Interviewer: A leucine sits in a loop between a helix and a strand of our target, the DUF1257 domain-containing protein from Pseudanabaenaceae, and a 67-residue minibinder is modelled against it.

The target sequence is: MSHFSTLRTKITDAEVLKSSLRDLGITVNTEADVRGYNSQRIRADIVATLEGDYDLGWSRNADGSFDLIADLWGVAKKHNQTELINSINQKYAVNKALTEVKRPGLSNANVKLVLQ

The starting binder is: MKLKLEIKMTYGILKFDVTKEELKITLKRIEKLIGINDEDSEESKGSFEEFTKKMIKSIKEFLKKNQ

Predicted complex (target, then binder):
Amino acid sequence: MSHFSTLRTKITDAEVLKSSLRDLGITVNTEADVRGYNSQRIRADIVATLEGDYDLGWSRNADGSFDLIADLWGVAKKHNQTELINSINQKYAVNKALTEVKRPGLSNANVKLVLQ
Amino acid sequence: MKLKLEIKMTYGILKFDVTKEELKITLKRIEKLIGINDEDSEESKGSFEEFTKKMIKSIKEFLKKNQ
């Protein structure tokens, strides 16, 4: 029996998701396995490789949105999973907004994120 | 004339140094990311939509104040 949960998200932009993970210092792999309980693995489109034996994964649905795939009990052994997922989602939201501002027709607007 | 708006985020500060017209265009683009017609839906805390709605609210309040 798998311990993997699948949670729907409204994330649609793979490149922004990957760059958001990297901004947080998280190792990113594509088309890789998500580690789960008892050395179980499931393939995902984007994988955040975490410290410990458990990862986070995202796989795109037919409608273009991503599902989050993870053994969240396992992730919680070494991480505050809620804070980690919140940080990823907030970073994605900011980075996606910045990408939209930099599209043609608004290139002179000065919008930036200043890290602490 | 450039306006300065800062939105505090958990990991940093999102800084706008933009004209009023640029900020209005920016707002419209950001609103498109989440679909405005789902106003009564409950959002999961910490979702992409929740954070995006916070940015939208901040920009709208700033524009109202700087008419």

How do they meet?

Designer: That residue, target Leu106, lies against the binder's first helix. A binder strand pairs with the target strand, and both binder helices touch the target helix. These structures and every outcome we discuss come from computation, not from measurement.

Interviewer: Binder Phe51, in the second helix, rests against target Asn86, Asn89 and Gln90. Would tyrosine in its place tighten or loosen the grip?

Designer: Tighten it, by prediction, so the mutation is kept. Tyrosine touches target Asn89 and Gln90 but no longer Asn86. Its hydroxyl may suit these polar neighbours, though no new hydrogen bond appears.

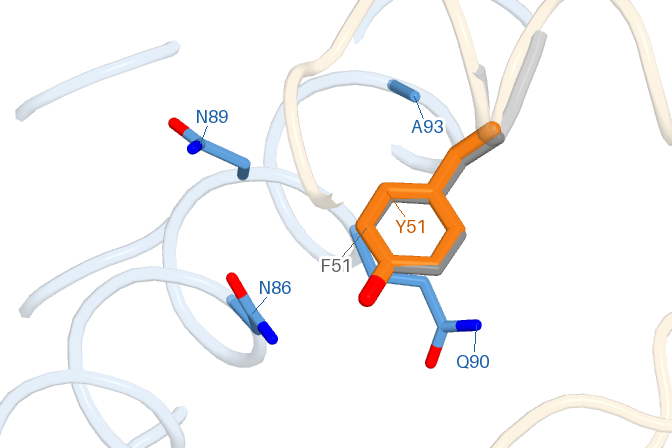
Tyrosine (orange) in place of binder Phe51 (gray), with target Asn86, Asn89, Gln90 and Ala93 in blue. Only one of the repeated predictions is pictured each time, with dashes for its possible hydrogen bonds; some don't hold up in repeat predictions, and the text doesn't count them.

Interviewer: Next door, binder Thr52 just grazes target Ala93. Which direction does binding move with lysine in place of Thr52?

Designer: Sharply downward in the prediction, and threonine stays. The mutant has no reliable placement on the target, so I can only infer that a long, charged side chain fits poorly so near the target helix.

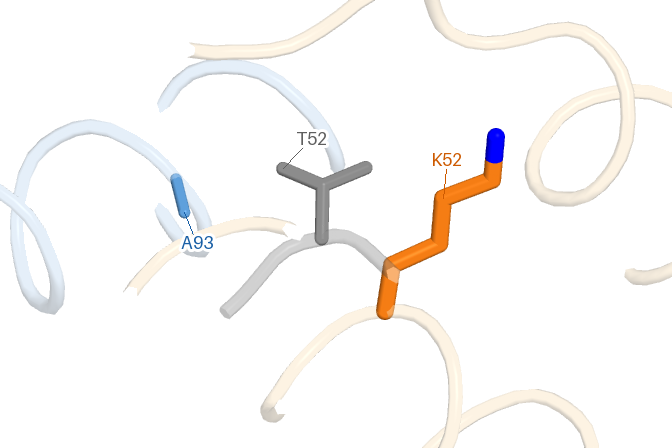
Lysine in place of binder Thr52, beside target Ala93.

Interviewer: Binder Asp38, in a loop, forms a salt bridge with target Lys10. If the best design so far acquires arginine in place of Asp38, where does binding go?

Designer: Probably nowhere; predicted binding stays flat, and aspartate is retained. Arginine trades the salt bridge for a positive charge near that lysine, which suggests this pairing contributes little.

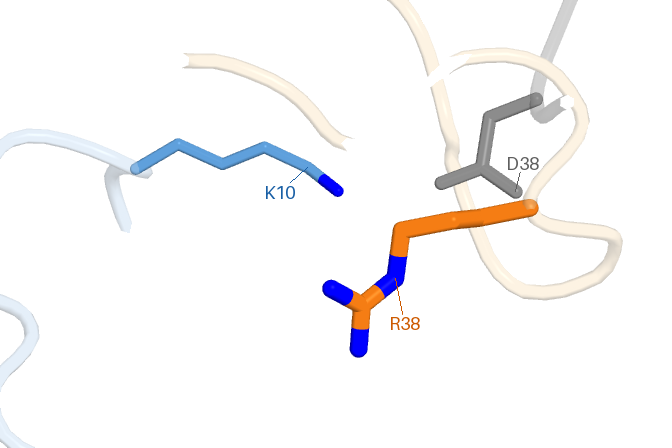
Arginine in place of binder Asp38, near target Lys10.

Interviewer: Binder Thr26, in the first helix, touches target Val101. Tell me whether isoleucine in its place leaves binding better or worse.

Designer: Better, as modelled, and it carries forward. Isoleucine keeps target Val101 and also reaches Leu106. A larger side chain without a hydroxyl probably suits this hydrophobic patch.

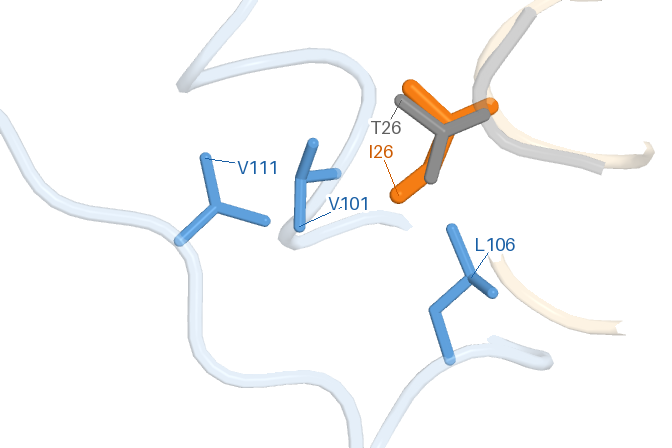
Isoleucine in place of binder Thr26, with target Val101, Leu106 and Val111.

Interviewer: On the binder strand, Phe16 leans on target Val111. Will leucine in place of Phe16 let the binder engage more strongly?

Designer: No, it is predicted to engage far less strongly, so phenylalanine stays. Leucine still meets that valine, but binder Thr10 loses its backbone hydrogen bond to target Gln90, and binder Arg29 stops packing against target Arg103. The ring may help seat the wider interface.

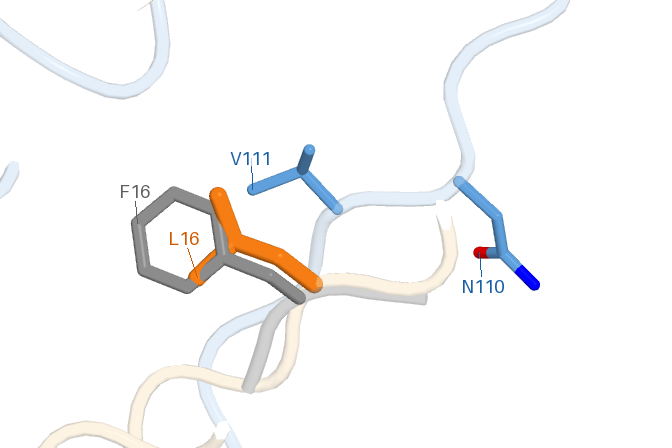
Leucine in place of binder Phe16, with target Asn110 and Val111.

Interviewer: Binder Glu22, in the first helix, lies against target Leu106 and Ala109. Would valine in its place tighten or loosen the grip?

Designer: Loosen it greatly, the prediction says, and it is dropped. Valine touches the same residues, yet binder Ile26 loses target Leu106, and binder Arg29 loses its packing and hydrogen bond with target Arg103. A short, branched side chain may shift how the helix sits.

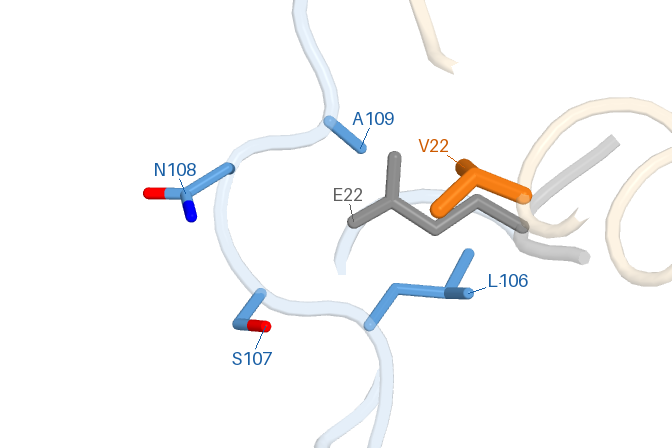
Valine in place of binder Glu22, with target Leu106, Ser107, Asn108 and Ala109.

Interviewer: A turn along, binder Ile25 also touches target Leu106. Which way does binding move with valine in place of Ile25?

Designer: Nowhere; computed binding is about level, and isoleucine remains. Valine preserves the contact, so the extra carbon seems dispensable here.

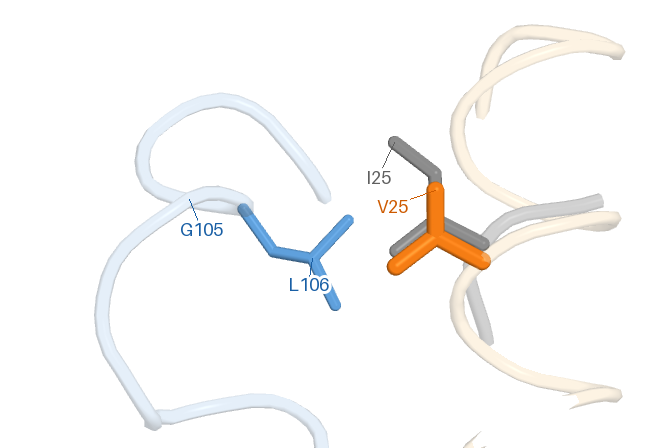
Valine in place of binder Ile25, with target Gly105 and Leu106.

Interviewer: Binder Ile26 spans target Val101 and Leu106. Suppose the best design so far takes alanine in place of Ile26. Where would binding move?

Designer: Downward, by prediction, so isoleucine stays. Alanine reaches only target Val101. Binder Arg29, Ile30 and Leu33 gain contacts with the target helix, while binder Lys2, Leu14 and Val18 lose contacts with its loop and strand. The binder may be tilting into the vacated space.

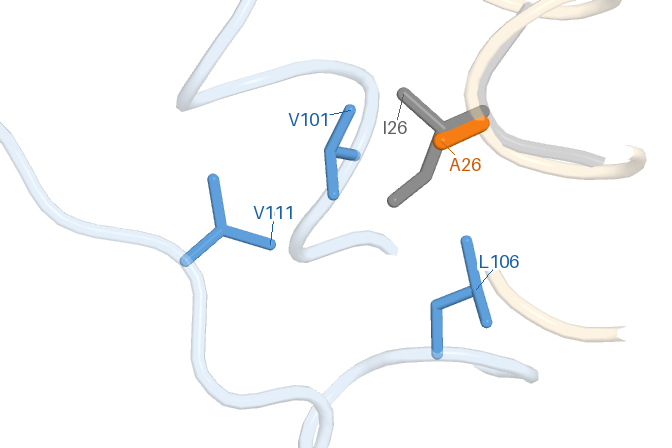
Alanine in place of binder Ile26, with target Val101, Leu106 and Val111.

Interviewer: Binder Arg29, in the first helix, hydrogen bonds to the backbone of target Glu100, Arg103 and Pro104. It also lies against Glu100, Leu106 and the like-charged Arg103 there. Is binding better or worse with methionine in its place?

Designer: Far worse, as computed, and arginine is retained. Methionine keeps the packing but makes none of those hydrogen bonds. Binder Tyr51 gains target Asn86, while binder Leu33 and Met55 lose target Glu100 and Ala97, respectively. Arginine's bonds to backbone carbonyls probably outweigh any charge repulsion.

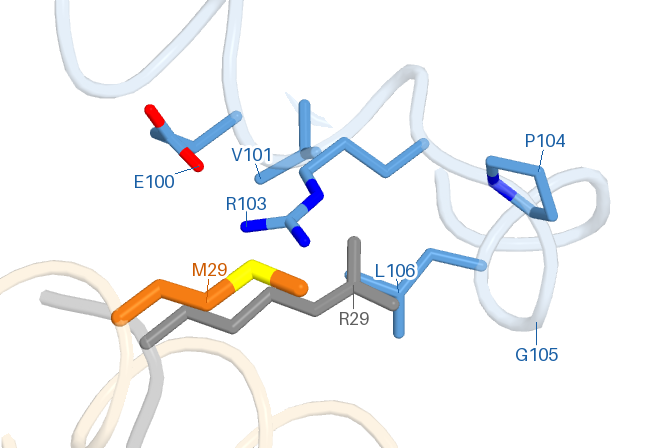
Methionine in place of binder Arg29, with target Glu100, Arg103, Pro104 and Leu106.

Interviewer: Back at binder Ile26, against target Val101 and Leu106, will valine in its place make the binder engage more strongly?

Designer: No, less strongly in the prediction, so it is not kept. Valine touches both residues, so the contacts alone don't explain the drop. Since threonine and alanine also trail isoleucine, filling the space probably matters.

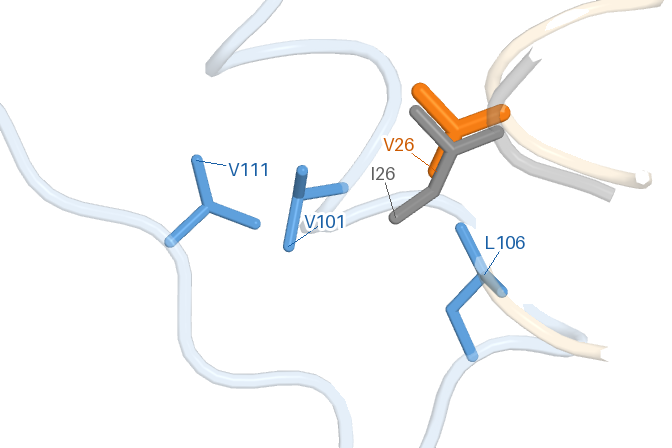
Valine in place of binder Ile26, with target Val101, Leu106 and Val111.

Interviewer: In the best design so far, binder Tyr11 sits in a loop against target Gln90. Would lysine in place of Tyr11 tighten or loosen the grip?

Designer: The predicted grip tightens, and lysine carries forward. It only brushes target Gln90 and Leu115, so its contacts leave the gain unexplained.

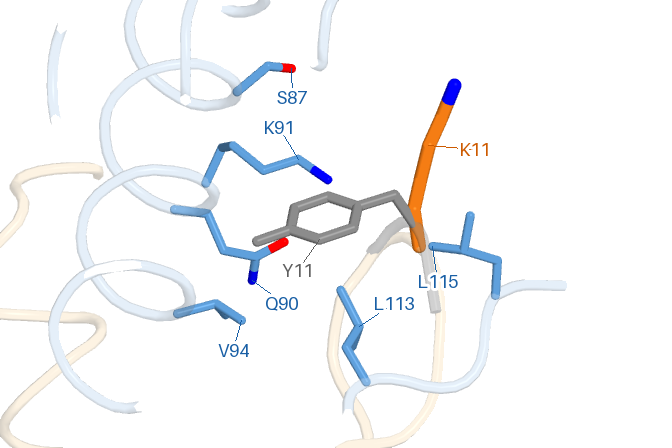
Lysine in place of binder Tyr11, with target Gln90, Lys91, Leu113 and Leu115.

Interviewer: Its neighbour, binder Thr10, hydrogen bonds to target Gln90 through both backbone and side chain. Which direction does binding move with glutamine in place of Thr10?

Designer: It is expected to stay flat, and threonine remains. Only the backbone bond survives, suggesting the side-chain bond adds little.

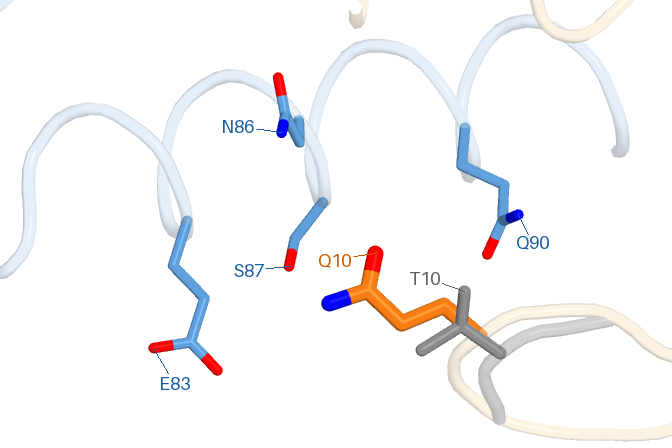
Glutamine in place of binder Thr10, with target Glu83, Asn86, Ser87 and Gln90.

Interviewer: Binder Gly46, in a loop, hydrogen bonds through its backbone to target Asn89. If the design acquires leucine in place of Gly46, where would binding go?

Designer: Downward, most likely, going by the prediction, and glycine stays. The bond persists, binder Lys11 adds a backbone hydrogen bond to target Gln90, and binder Phe48 reaches target Asn89. Those gains don't explain a decline; perhaps the loop needs glycine's backbone freedom.

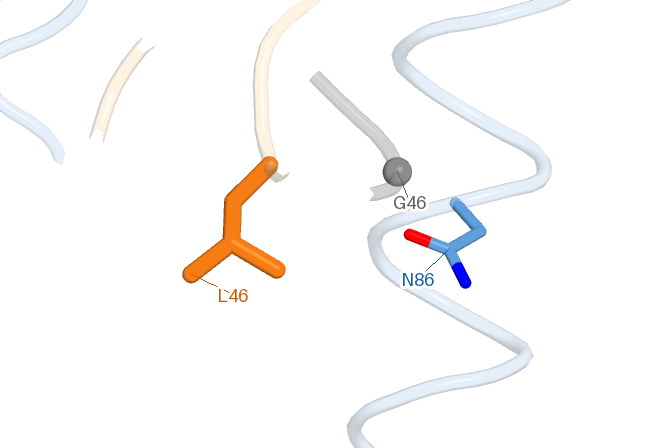
Leucine in place of binder Gly46, near target Asn86.

Interviewer: On the binder strand, Leu14 contacts target Val111 and Leu113. Does phenylalanine in place of Leu14 leave binding better or worse?

Designer: Far worse, as modelled, so leucine stays. The ring keeps both contacts and adds target Ala97, Leu98 and Lys112. Binder Lys15 gains packing with target Lys112, while binder Phe48 loses target Ile11. The extra contacts may reflect crowding between the target's helix and strand.

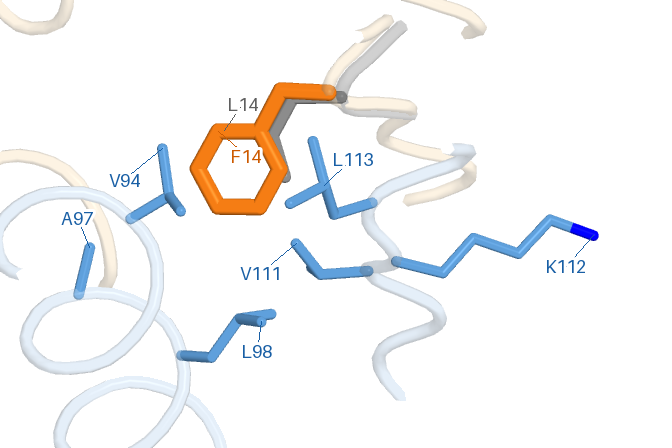
Phenylalanine in place of binder Leu14, with target Ala97, Leu98, Val111, Lys112 and Leu113.

Interviewer: Binder Arg29 bonds to the backbone of target Glu100, Arg103 and Pro104, close to Arg103's positive charge. Will glutamate in place of Arg29 let the binder engage more strongly?

Designer: No, predicted binding is far weaker, and arginine stays. This mutant cannot be placed with confidence. Glutamate might complement the nearby charge, but like methionine it cannot donate side-chain hydrogen bonds to carbonyls, which is probably what counts.

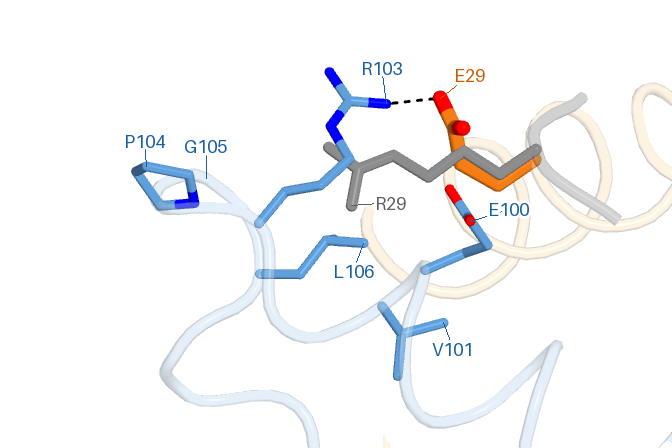
Glutamate in place of binder Arg29, with target Glu100, Arg103, Pro104 and Leu106.

Interviewer: Binder Phe48, in the second helix, nestles against target Lys10, Ile11, Tyr92 and Ala93. Would histidine in its place tighten or loosen the grip?

Designer: Tighten it, by prediction, and the mutation is kept. Histidine exchanges target Ala93 for Asn89, retains the other contacts and hydrogen bonds to the backbone of target Lys10. Binder Glu43 and Glu49 gain salt bridges to that lysine. A ring that both packs and bonds seems suited to this partly polar spot.

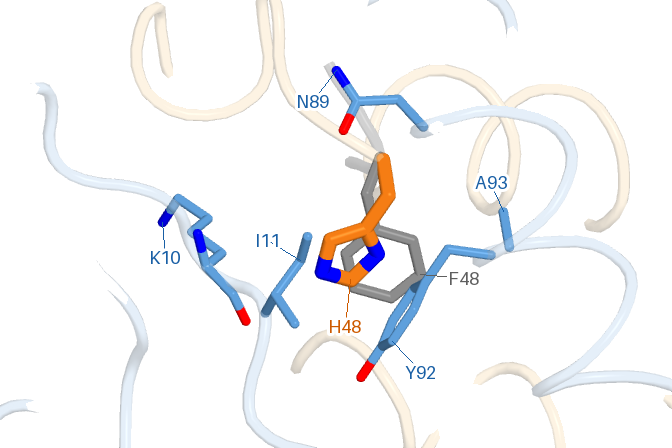
Histidine in place of binder Phe48, with target Lys10, Ile11, Asn89, Tyr92 and Ala93.

Interviewer: Near the binder's amino terminus, Lys2 hydrogen bonds to the backbone of target Asn108. Which way does binding move with arginine in place of Lys2?

Designer: Nowhere much, as computed, so lysine remains. Arginine makes the same bond, and either long, positive donor appears to serve.

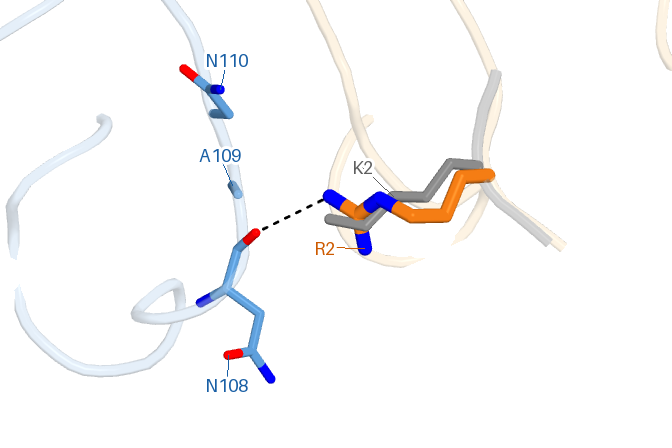
Arginine in place of binder Lys2, with target Asn108, Ala109 and Asn110.

Interviewer: Binder Ile30, in the first helix, rests on target Ala97. If the best design so far takes histidine in place of Ile30, where does binding go?

Designer: Steeply downward, the prediction suggests, and isoleucine stays. No dependable bound arrangement emerges. A polar ring probably fits badly against that small hydrophobic surface.

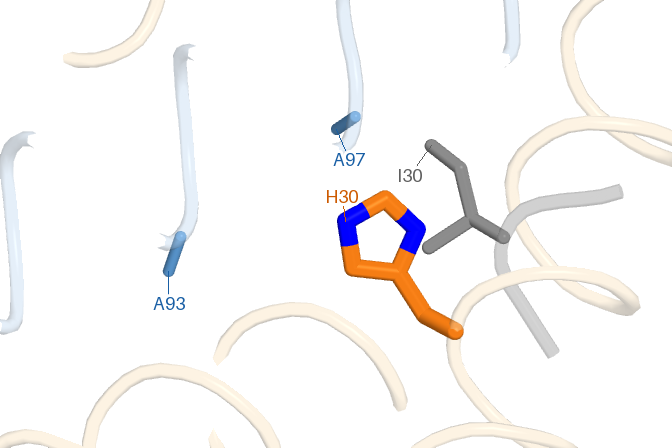
Histidine in place of binder Ile30, with target Ala93 and Ala97.

Interviewer: Which design comes out best overall?

Designer: The binder with tyrosine in place of Phe51, isoleucine in place of Thr26, lysine in place of Tyr11 and histidine in place of Phe48. It is predicted to bind far better than the start, with a confidently modelled interface.

Its sequence is: MKLKLEIKMTKGILKFDVTKEELKIILKRIEKLIGINDEDSEESKGSHEEYTKKMIKSIKEFLKKNQ

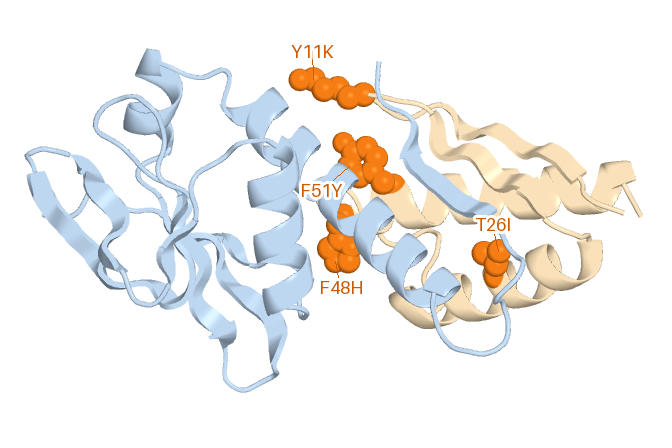
The final complex, with the target pale blue, the binder pale orange and the side chains that differ from the start as orange spheres.

Interviewer: So what does this target want from a binder?

Designer: The predictions favor a strand whose Ile13, Lys15 and Asp17 pair backbone to backbone with target Val114, Lys112 and Asn110. Its hydrophobic side chains need to match the space, with leucine at binder position 14 and phenylalanine at 16. Around target Leu106, they favor binder Glu22, the full bulk of Ile26, and Arg29 donating hydrogen bonds to the target backbone, with aliphatic Ile30 nearby. Toward target Lys10, Asn89 and Gln90, they prefer the polar rings of binder His48 and Tyr51, and lysine over tyrosine at binder position 11.

Binder positions 2, 10, 25 and 38 tolerate the mutations tried. The predictions argue against shrinking binder Phe16 or Ile26, enlarging Leu14 or Gly46, or putting valine at 22, histidine at 30 or lysine at 52. They also disfavor giving up the hydrogen bonds of binder Arg29, even to relieve a nearby like charge.